Designing a nanobody against a bacterial HEPN domain-containing protein

The target is a bacterial HEPN domain-containing protein, with this sequence: MDDLSRQWAERAQYDLDTADAMFKAERHLYVLFCCQQAVEKALKAVIVKKTGELPPRIHNLLRLAETAGMQSSEEQIDLFTKLSAYYIQTCYPEEIMAAGAGTTPELAREALGRTERTVKWVLSILQ

The starting nanobody, numbered sequentially along its chain: QVQLQESGGGLVQPGGSLRLSCAASGTISSINIMGWYRQAPGKERELVASIIGVDYTYYAESVEGRFTISRDNVKNTLYLQMNSLKPEDTAMYYCRDHFYGSWGQGTQVTVSS

This is the structural model for those sequences.
Amino acid sequence: MDDLSRQWAERAQYDLDTADAMFKAERHLYVLFCCQQAVEKALKAVIVKKTGELPPRIHNLLRLAETAGMQSSEEQIDLFTKLSAYYIQTCYPEEIMAAGAGTTPELAREALGRTERTVKWVLSILQ
Amino acid sequence: QVQLQESGGGLVQPGGSLRLSCAASGTISSINIMGWYRQAPGKERELVASIIGVDYTYYAESVEGRFTISRDNVKNTLYLQMNSLKPEDTAMYYCRDHFYGSWGQGTQVTVSS
């Protein structure tokens, strides 16, 4: 199970690196998608570490954080909520009726920075 | 950009029900990410429920099965139906728009016999 937890953590970092690459490529919607994936996988790494079992097959970051036993700050809850919405928007644009304007560079940069700090915090639990 | 005003709080006996409303005005985002938070005396503010779009909801474990979040996009109003209220639900309840980060002023819910 340490190996499986480590694999999830490595995949979380890979998605974070991918988010940075998408930002440089000006693919800002996918910056947010990759940020959501990075947090999801970091939380799943913690769940595997604590339970020794496969993580749940869900994408809801608030539920995953609760399952991981994390005491999320207001700032982290805000990020998880926003990233969940961006994930839904990317996969199911009709469900949110998202504006056609898309994602701004400022929104993507903010999300990337907050996600980087949050992933670091989540993965620090594995230390 | 968005202004939020809660209403519907009050004093209720254990086992009772209340329905909170949050009226939104001003600039409202097309990404409808809203939530209800609560803060009991001496405790940190906690997320109670959130809704994304029409039906993507989250509930804190402590309220799941008893509380229901919903919205009316025509009236730009967010609701929290609170059933089977317990003394531990006593708190100031706040509405939040997650896109703009805006908070309402809060409405007090007190559950006591």
């Amino acid at each position: 199970m340490d190996d499986l937890s480590r694999q999830w953590a490595e995949r979380a970092q890979y998605d974070l690196d991918t988010a940075d690459a998408m930002f440089k490529a000006e693919r800002h919607l996918y910056v947010l998608f990759c940020c959501q994936q990075a947090v999801e996988k970091a939380l799943k790494a913690v769940i595997v570490k604590k339970t020794g079992e496969l993580p749940p097959r869900i994408h809801n970051l608030l539920r995953l954080a609760e399952t991981a036993g994390m005491q999320s700050s207001e700032e982290q809850i805000d990020l998880f909520t926003k990233l969940s919405a961006y994930y839904i928007q990317t996969c199911y644009p009709e469900e949110i009726m998202a504006a056609g304007a898309g994602t701004t560079p400022e929104l993507a940069r903010e999300a990337l920075g907050r996600t980087e700090r949050t992933v670091k915090w989540v993965l620090s639990i594995l230390q | 950009q968005v202004q939020l005003q809660e209403s519907g709080g009050g004093l209720v006996q254990p086992g009772g029900s209340l329905r909170l409303s949050c009226a939104a005005s001003g600039t409202i985002s097309s990404i409808n990410i809203m939530g209800w938070y609560r803060q009991a005396p001496g405790k940190e503010r906690e997320l109670v429920a959130s809704i994304i779009g029409v039906d993507y909801t989250y509930y804190a474990e402590s309220v799941e099965g008893r509380f229901t979040i919903s919205r009316d996009n025509v009236k730009n109003t967010l609701y929290l139906q609170m059933n089977s209220l317990k003394p531990e639900d006593t708190a100031m309840y706040y509405c939040r728009d997650h896109f703009y980060g805006s908070w309402g002023q809060g409405t007090q819910v007190t559950v006591s016999s």

Every structure and binding outcome here is computed rather than measured.

1. The first mutant changes the binder's Tyr56 to Ile and Tyr58 to Pro in CDR2, and Arg96 to Ser in CDR3. It underperforms the starting design in silico. Two aromatic rings and a positive charge are gone, but neither design docks convincingly, so no contact explains the result. The starting sequence remains the baseline, the best design so far.

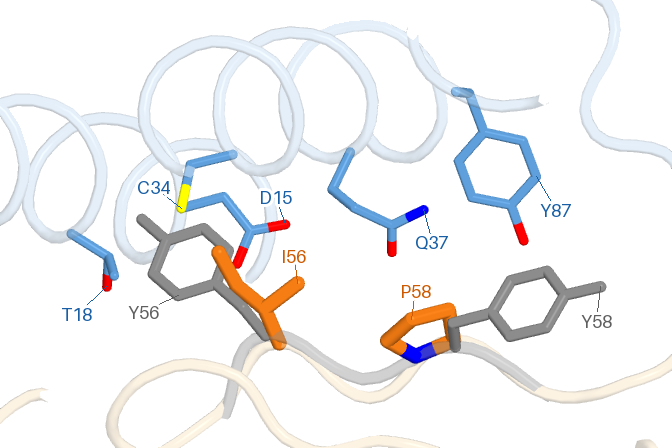
Tyr56 to Ile and Tyr58 to Pro near target Gln37 and Tyr87, with the old binder laid onto the new pose, old side chains in gray, new ones in orange and target residues in blue. The close-ups each come from a single predicted structure, whose polar contacts are dashed; some don't hold up in repeat predictions, and the text doesn't count them.

2. Ile52 to Val, in CDR2, is a predicted loss. The substitution trims one carbon from a branched hydrophobic side chain. With no reliable binding mode before or after, the cause stays unclear.

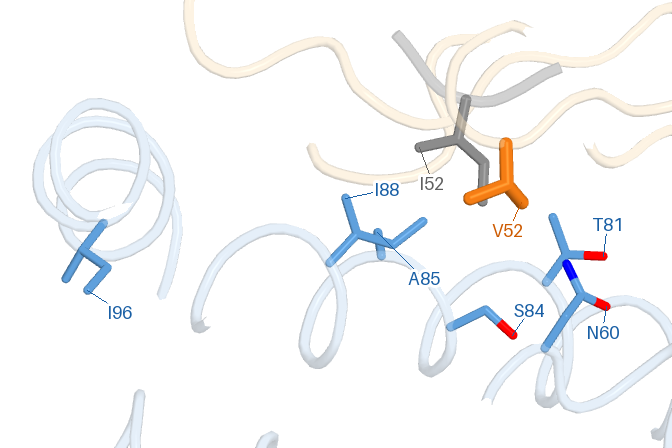
Ile52 to Val, with target Thr81, Ser84, Ala85 and Ile88.

3. Ile52 to Trp is disfavored by the calculation. A bulky ring system does not settle the nanobody on the target either, and there are again no dependable contacts to compare. Ile52 stays.

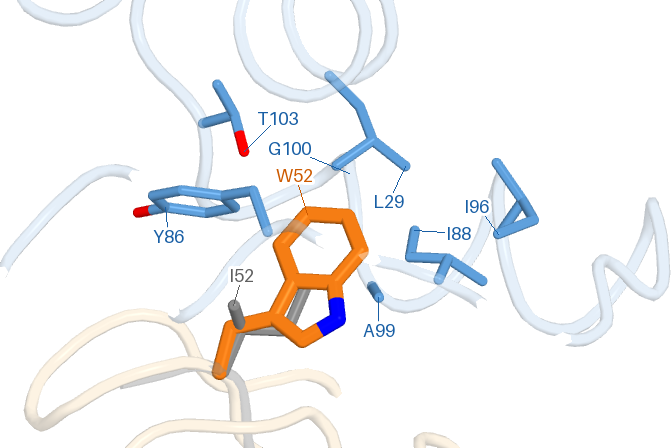
Ile52 to Trp near target Tyr86, Ile88 and Ile96, with the old binder laid onto the new pose.

4. In CDR3, His98 to Arg is expected to reduce affinity. Arginine brings a long, flexible, positively charged side chain, but the placement of the binder remains too uncertain to say what it meets.

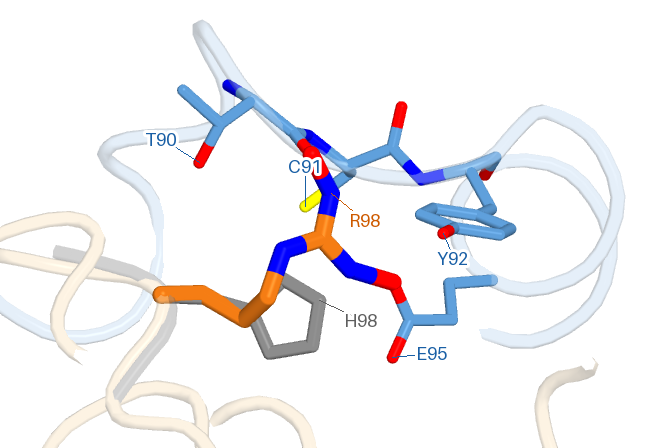
His98 to Arg near target Tyr92 and Glu95, with the old binder laid onto the new pose.

5. His98 to Phe gives a large predicted gain. A well-defined complex now appears, in which Phe98 lies against Asp78 and Thr81 on a target helix and its backbone hydrogen-bonds to Lys82. Being uncharged and less polar than histidine, the ring probably suits the carbon-rich parts of these side chains, such as the threonine methyl. This mutant becomes the baseline.

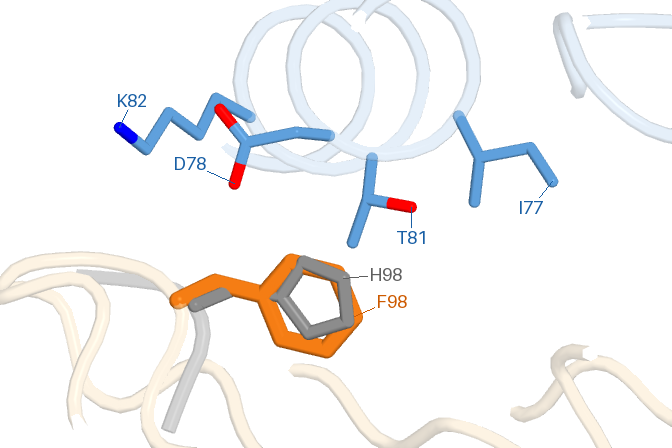
His98 to Phe, with target Ile77, Asp78, Thr81 and Lys82.

6. Ile33 to Trp, in CDR1, underperforms badly in silico. The isoleucine rests on the target's Lys82 and Ala85, whereas the tryptophan mutant has no clear binding mode. There may be too little room for an indole so close to the helix.

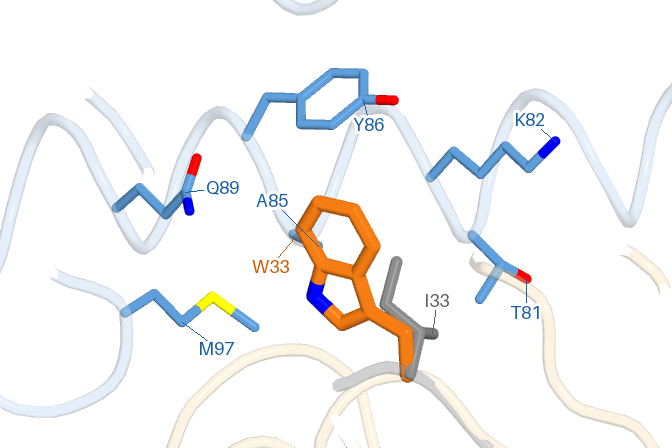
Ile33 to Trp, laid onto the earlier design's pose, near target Lys82, Ala85 and Tyr86.

7. Ser29 to Ala in CDR1, Thr57 to Lys in CDR2 and Phe98 to Tyr in CDR3 together bring a large predicted loss. Position 29 makes no lasting contact either way, and position 57 gives up its light touch on target Asn60. Tyr98 still covers Asp78 and Thr81 but lacks the backbone hydrogen bond to Lys82. Elsewhere, the binder's Tyr56 picks up target Glu95, while its Tyr58 stops packing against target Glu66 and its framework Glu61 comes close to that same acid. Repulsion between the two negative charges could contribute, though no single substitution can be blamed.

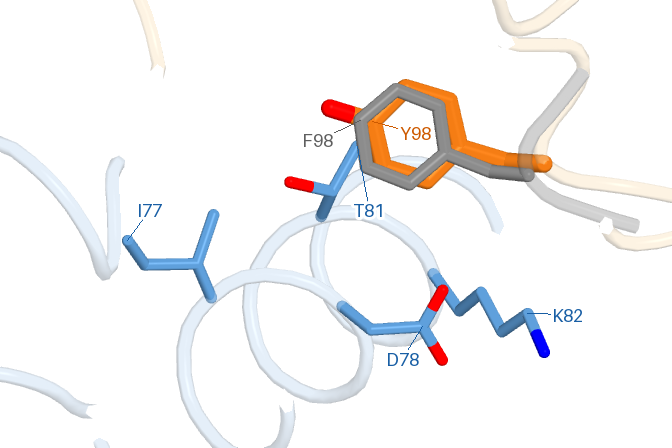
Phe98 to Tyr, with target Ile77, Asp78, Thr81 and Lys82.

8. The calculation strongly disfavors Arg96 to His. In the baseline, this CDR3 arginine forms a salt bridge with target Asp78, and without it the model no longer places the binder reliably. Histidine is shorter and mostly neutral, so it probably supplies neither the reach nor the charge that the aspartate calls for.

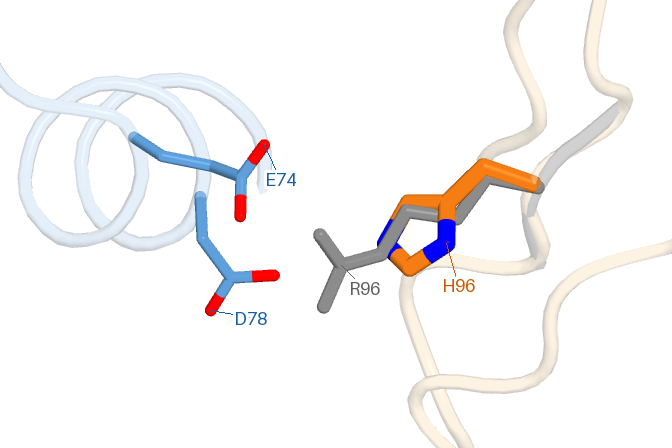
Arg96 to His, laid onto the earlier design's pose, with target Glu74 and Asp78.

9. Ile31 to Tyr, in CDR1, is expected to reduce affinity sharply. The isoleucine sits against the target's Tyr86 and Met97, a natural setting for a hydrophobic side chain, and the mutant's docking is uncertain. With the neighboring binder residues as they are, the larger ring may not fit.

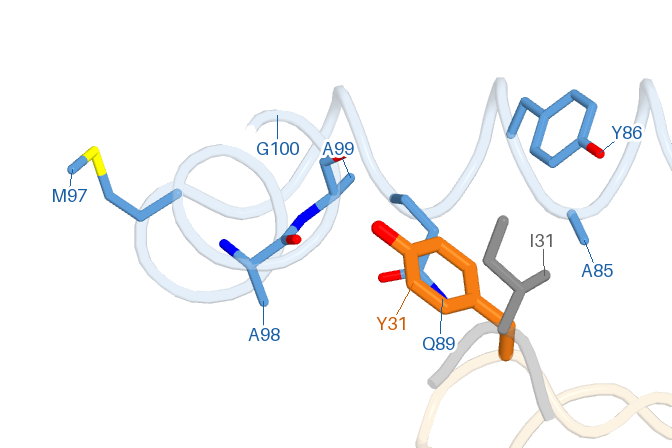
Ile31 to Tyr, with target residues including Tyr86, Gln89 and Met97.

10. Ile52 to Val, now tried with Phe98 in place, is a predicted loss. This time there are contacts to read: isoleucine spans the target's Ser84, Ala85 and Ile88, while valine reaches only Ala85. The extra carbon appears to let the side chain cover the next turn of the helix.

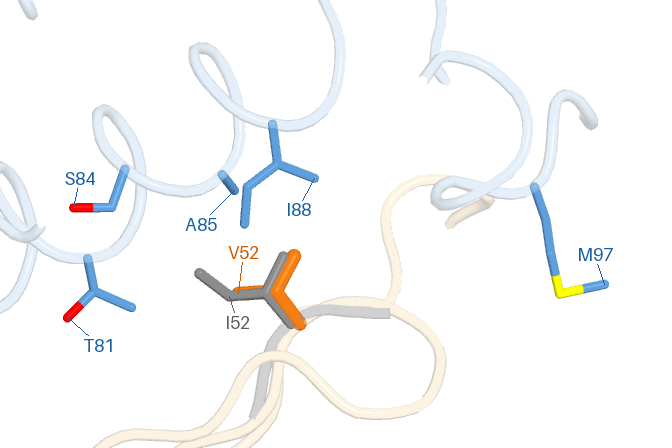
Ile52 to Val, with target Ser84, Ala85, Ile88 and their neighbors.

11. With Phe98 to Leu, the mutant falls far short of the baseline in silico. The packing on target Asp78 and Thr81 and the backbone bond to Lys82 give way to an ill-defined complex. Leucine is also hydrophobic, which suggests that the flat shape and size of the phenyl ring matter too.

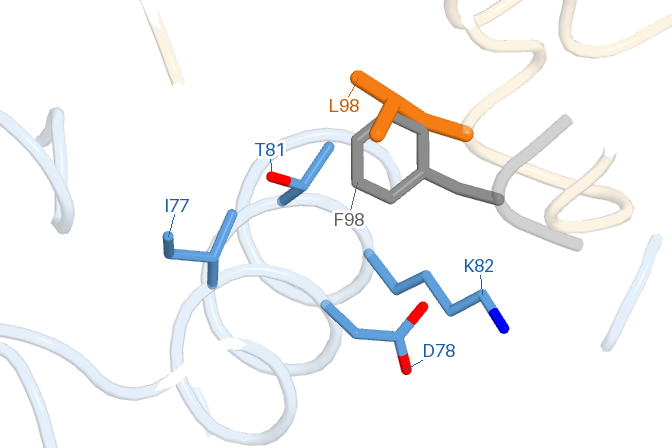
Phe98 to Leu, with target Ile77, Asp78, Thr81 and Lys82.

12. Ser50 to Asn and Tyr58 to Leu in CDR2, combined with Phe98 to Tyr, are heavily disfavored by the calculation. In the baseline, Ser50 only grazes target Thr81, but Tyr58 lies across Leu62, Arg63 and Glu66 and hydrogen-bonds to the glutamate. Leucine has no hydroxyl to make that bond, and the Phe98 site is altered at the same time. No trustworthy binding mode remains, and the three effects cannot be separated.

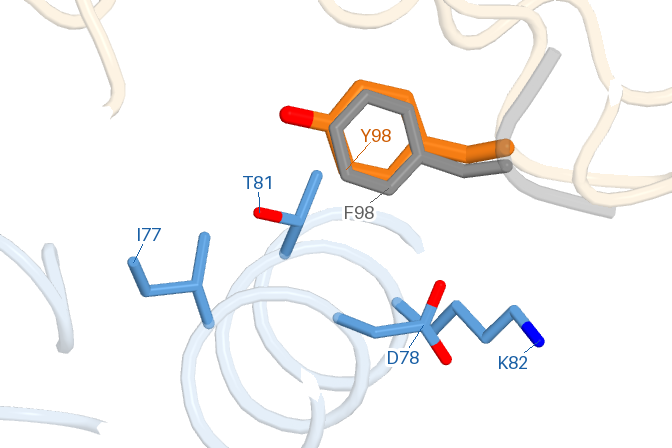
Phe98 to Tyr beside target Ile77, Asp78, Thr81 and Lys82.

13. Ile31 to Tyr and Ile33 to Ala in CDR1, along with Phe99 to Met in CDR3, are expected to enhance affinity. Position 31 moves from the target's Tyr86 and Met97 to its Ile88, Gln89 and Glu95. Ala33 merely brushes Thr81 and Ala85, where isoleucine pressed on Lys82 and Ala85. Met99 settles onto Ala85 and Tyr86, whereas Phe99 hardly met the target beyond a touch on Lys82.

Tyr31 alone was a large predicted loss in mutant 9, so its neighbors evidently matter. Perhaps the small alanine frees space and the flexible methionine takes over the surface that the two isoleucines covered. The credit belongs to the set, and all three enter the baseline.

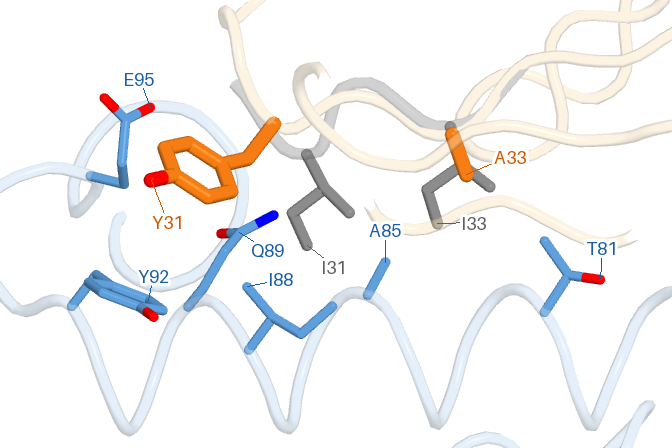
Ile31 to Tyr and Ile33 to Ala near target Ala85, Ile88, Gln89 and Glu95, with the old binder laid onto the new pose.

14. Phe98 to Trp underperforms in silico. The larger ring keeps target Asp78 and Thr81 and adds Lys82, and the binder's Tyr37 gains a hydrogen bond to target Glu74. However, framework Arg45 loses its salt bridge to Glu74, and Met99 leaves Ala85 and Tyr86. The indole seems to widen its own footprint at the expense of other binder residues, so Phe98 is retained.

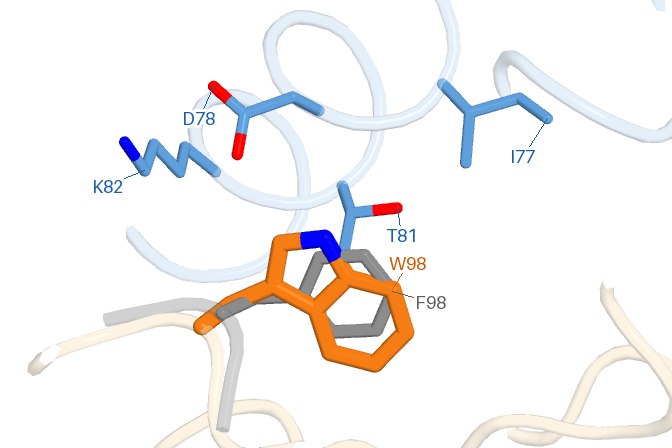
Phe98 to Trp, with target Ile77, Asp78, Thr81 and Lys82.

15. Tyr56 to Ser, in CDR2, is favored by the calculation. The tyrosine leans on target Ile88, while the serine instead hydrogen-bonds to Asn60 in a target loop. Met99 also gains packing against Lys82. A short polar side chain suits the asparagine's amide, and shedding the ring may let the binder seat itself better. Ser56 joins the baseline.

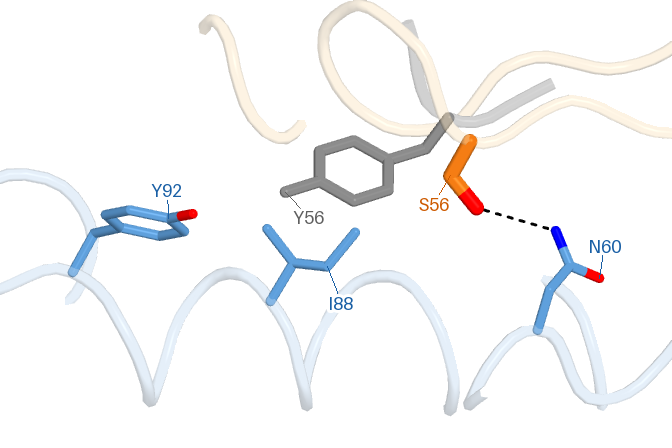
Tyr56 to Ser, with target Asn60, Ile88 and Tyr92.

16. Next door, Thr57 to Asp is a predicted loss. Threonine only skims target Asn60 and Arg63, and the aspartate's backbone forms a hydrogen bond to Asn60. Tyr58 also gains a hydrogen bond to target Glu66 and Phe98 adds packing on Asp78, but Ser56 loses its own bond to Asn60. The contacts do not fully explain the result, though the new charge may be costly without a salt bridge to balance it.

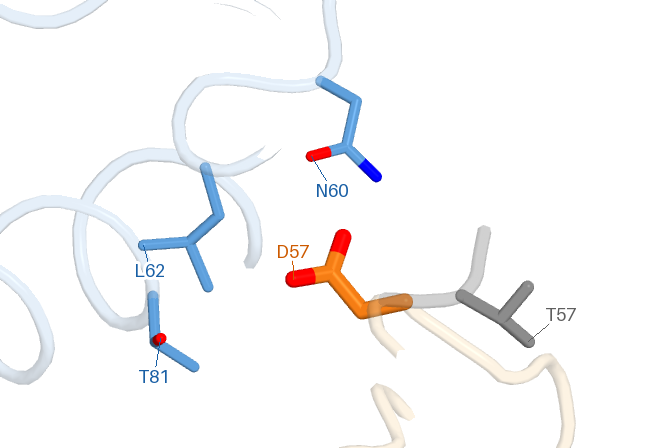
Thr57 to Asp, with target Asn60, Leu62 and Thr81.

17. Three adjacent CDR2 substitutions, Ser56 to Arg, Thr57 to His and Tyr58 to Gln, are expected to reduce affinity greatly. They replace the serine bonded to target Asn60, the lightly engaged threonine, and the ring covering Leu62, Arg63 and Glu66. The model can no longer position the nanobody with confidence. Losing both the hydrogen bond and the aromatic packing is a plausible cause, but their shares are unknown.

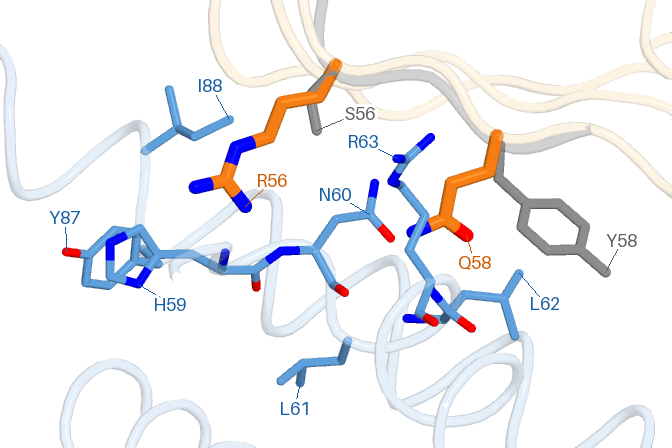
Ser56 to Arg and Tyr58 to Gln, laid onto the earlier design's pose, near target Asn60, Leu62 and Arg63.

18. Tyr31 to Ile, which restores the original CDR1 residue, is strongly disfavored by the calculation. In this baseline Tyr31 holds no persistent contact with the target, whereas the isoleucine packs against Gln89 and Glu95. Meanwhile, Met99 loses target Lys82. Direct contacts at position 31 do not account for the outcome, so the tyrosine may act indirectly, perhaps by supporting the loop arrangement around Ala33 and Met99.

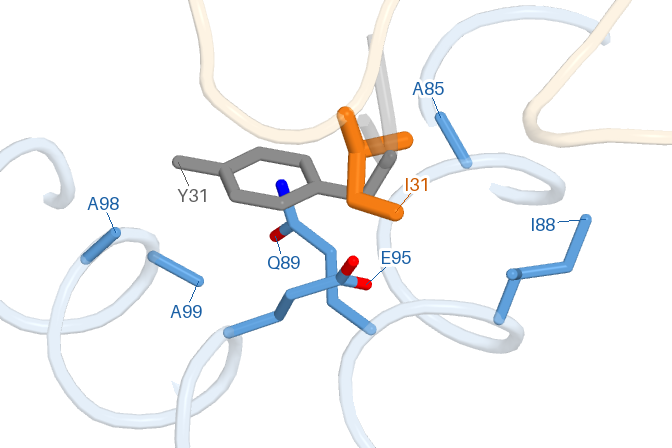
Tyr31 to Ile, with target Ile88, Gln89, Glu95 and their neighbors.

The best design overall is mutant 15, which carries Ile31 to Tyr, Ile33 to Ala, Tyr56 to Ser, His98 to Phe and Phe99 to Met. It far outperforms the starting nanobody in silico, and its interface is modelled with confidence.

Its sequence is: QVQLQESGGGLVQPGGSLRLSCAASGTISSYNAMGWYRQAPGKERELVASIIGVDSTYYAESVEGRFTISRDNVKNTLYLQMNSLKPEDTAMYYCRDFMYGSWGQGTQVTVSS

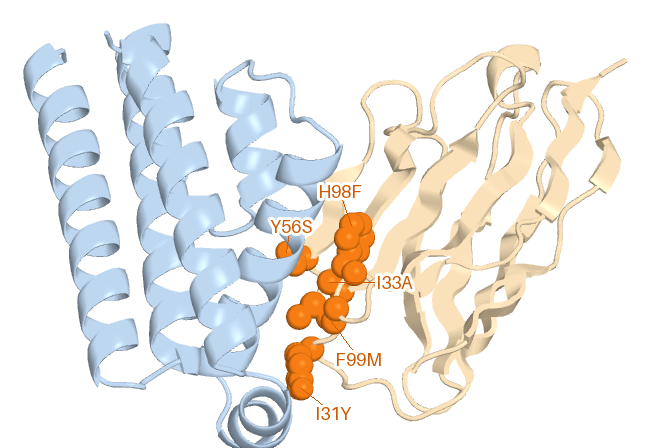
The whole final complex, with the target in pale blue, the binder in pale orange and the side chains that differ from the start as orange spheres.

For this target, the predictions favor a binder that covers the helical surface from Glu74 to Ile88 with well-fitted hydrophobic side chains. The binder's Phe98 lies on target Thr81, Ile52 runs along Thr81, Ser84, Ala85 and Ile88, and Met99 covers Lys82, Ala85 and Tyr86. Framework Leu47 adds packing on target Ile77. At the acidic end of this surface, the models pair positive charges with the target's carboxylates: binder Arg96 with Asp78, and binder Arg45 with Glu74.

On the neighboring patch, the calculations favor a small polar residue at binder position 56 to hydrogen-bond with target Asn60. They also retain Tyr58 across Leu62, Arg63 and Glu66, although it was only ever replaced alongside other residues. In CDR1, tyrosine at 31 is favored in the company of Ala33 and Met99, but not with the original Ile33 and Phe99.

The predictions argue against removing the charge at binder position 96, shortening Ile52, putting tryptophan at 33 or aspartate at 57, and swapping Phe98 for leucine or tryptophan. They also caution against judging a side chain by its own contacts, since Trp98, Asp57 and the restored Ile31 each gain some while the design as a whole loses predicted affinity.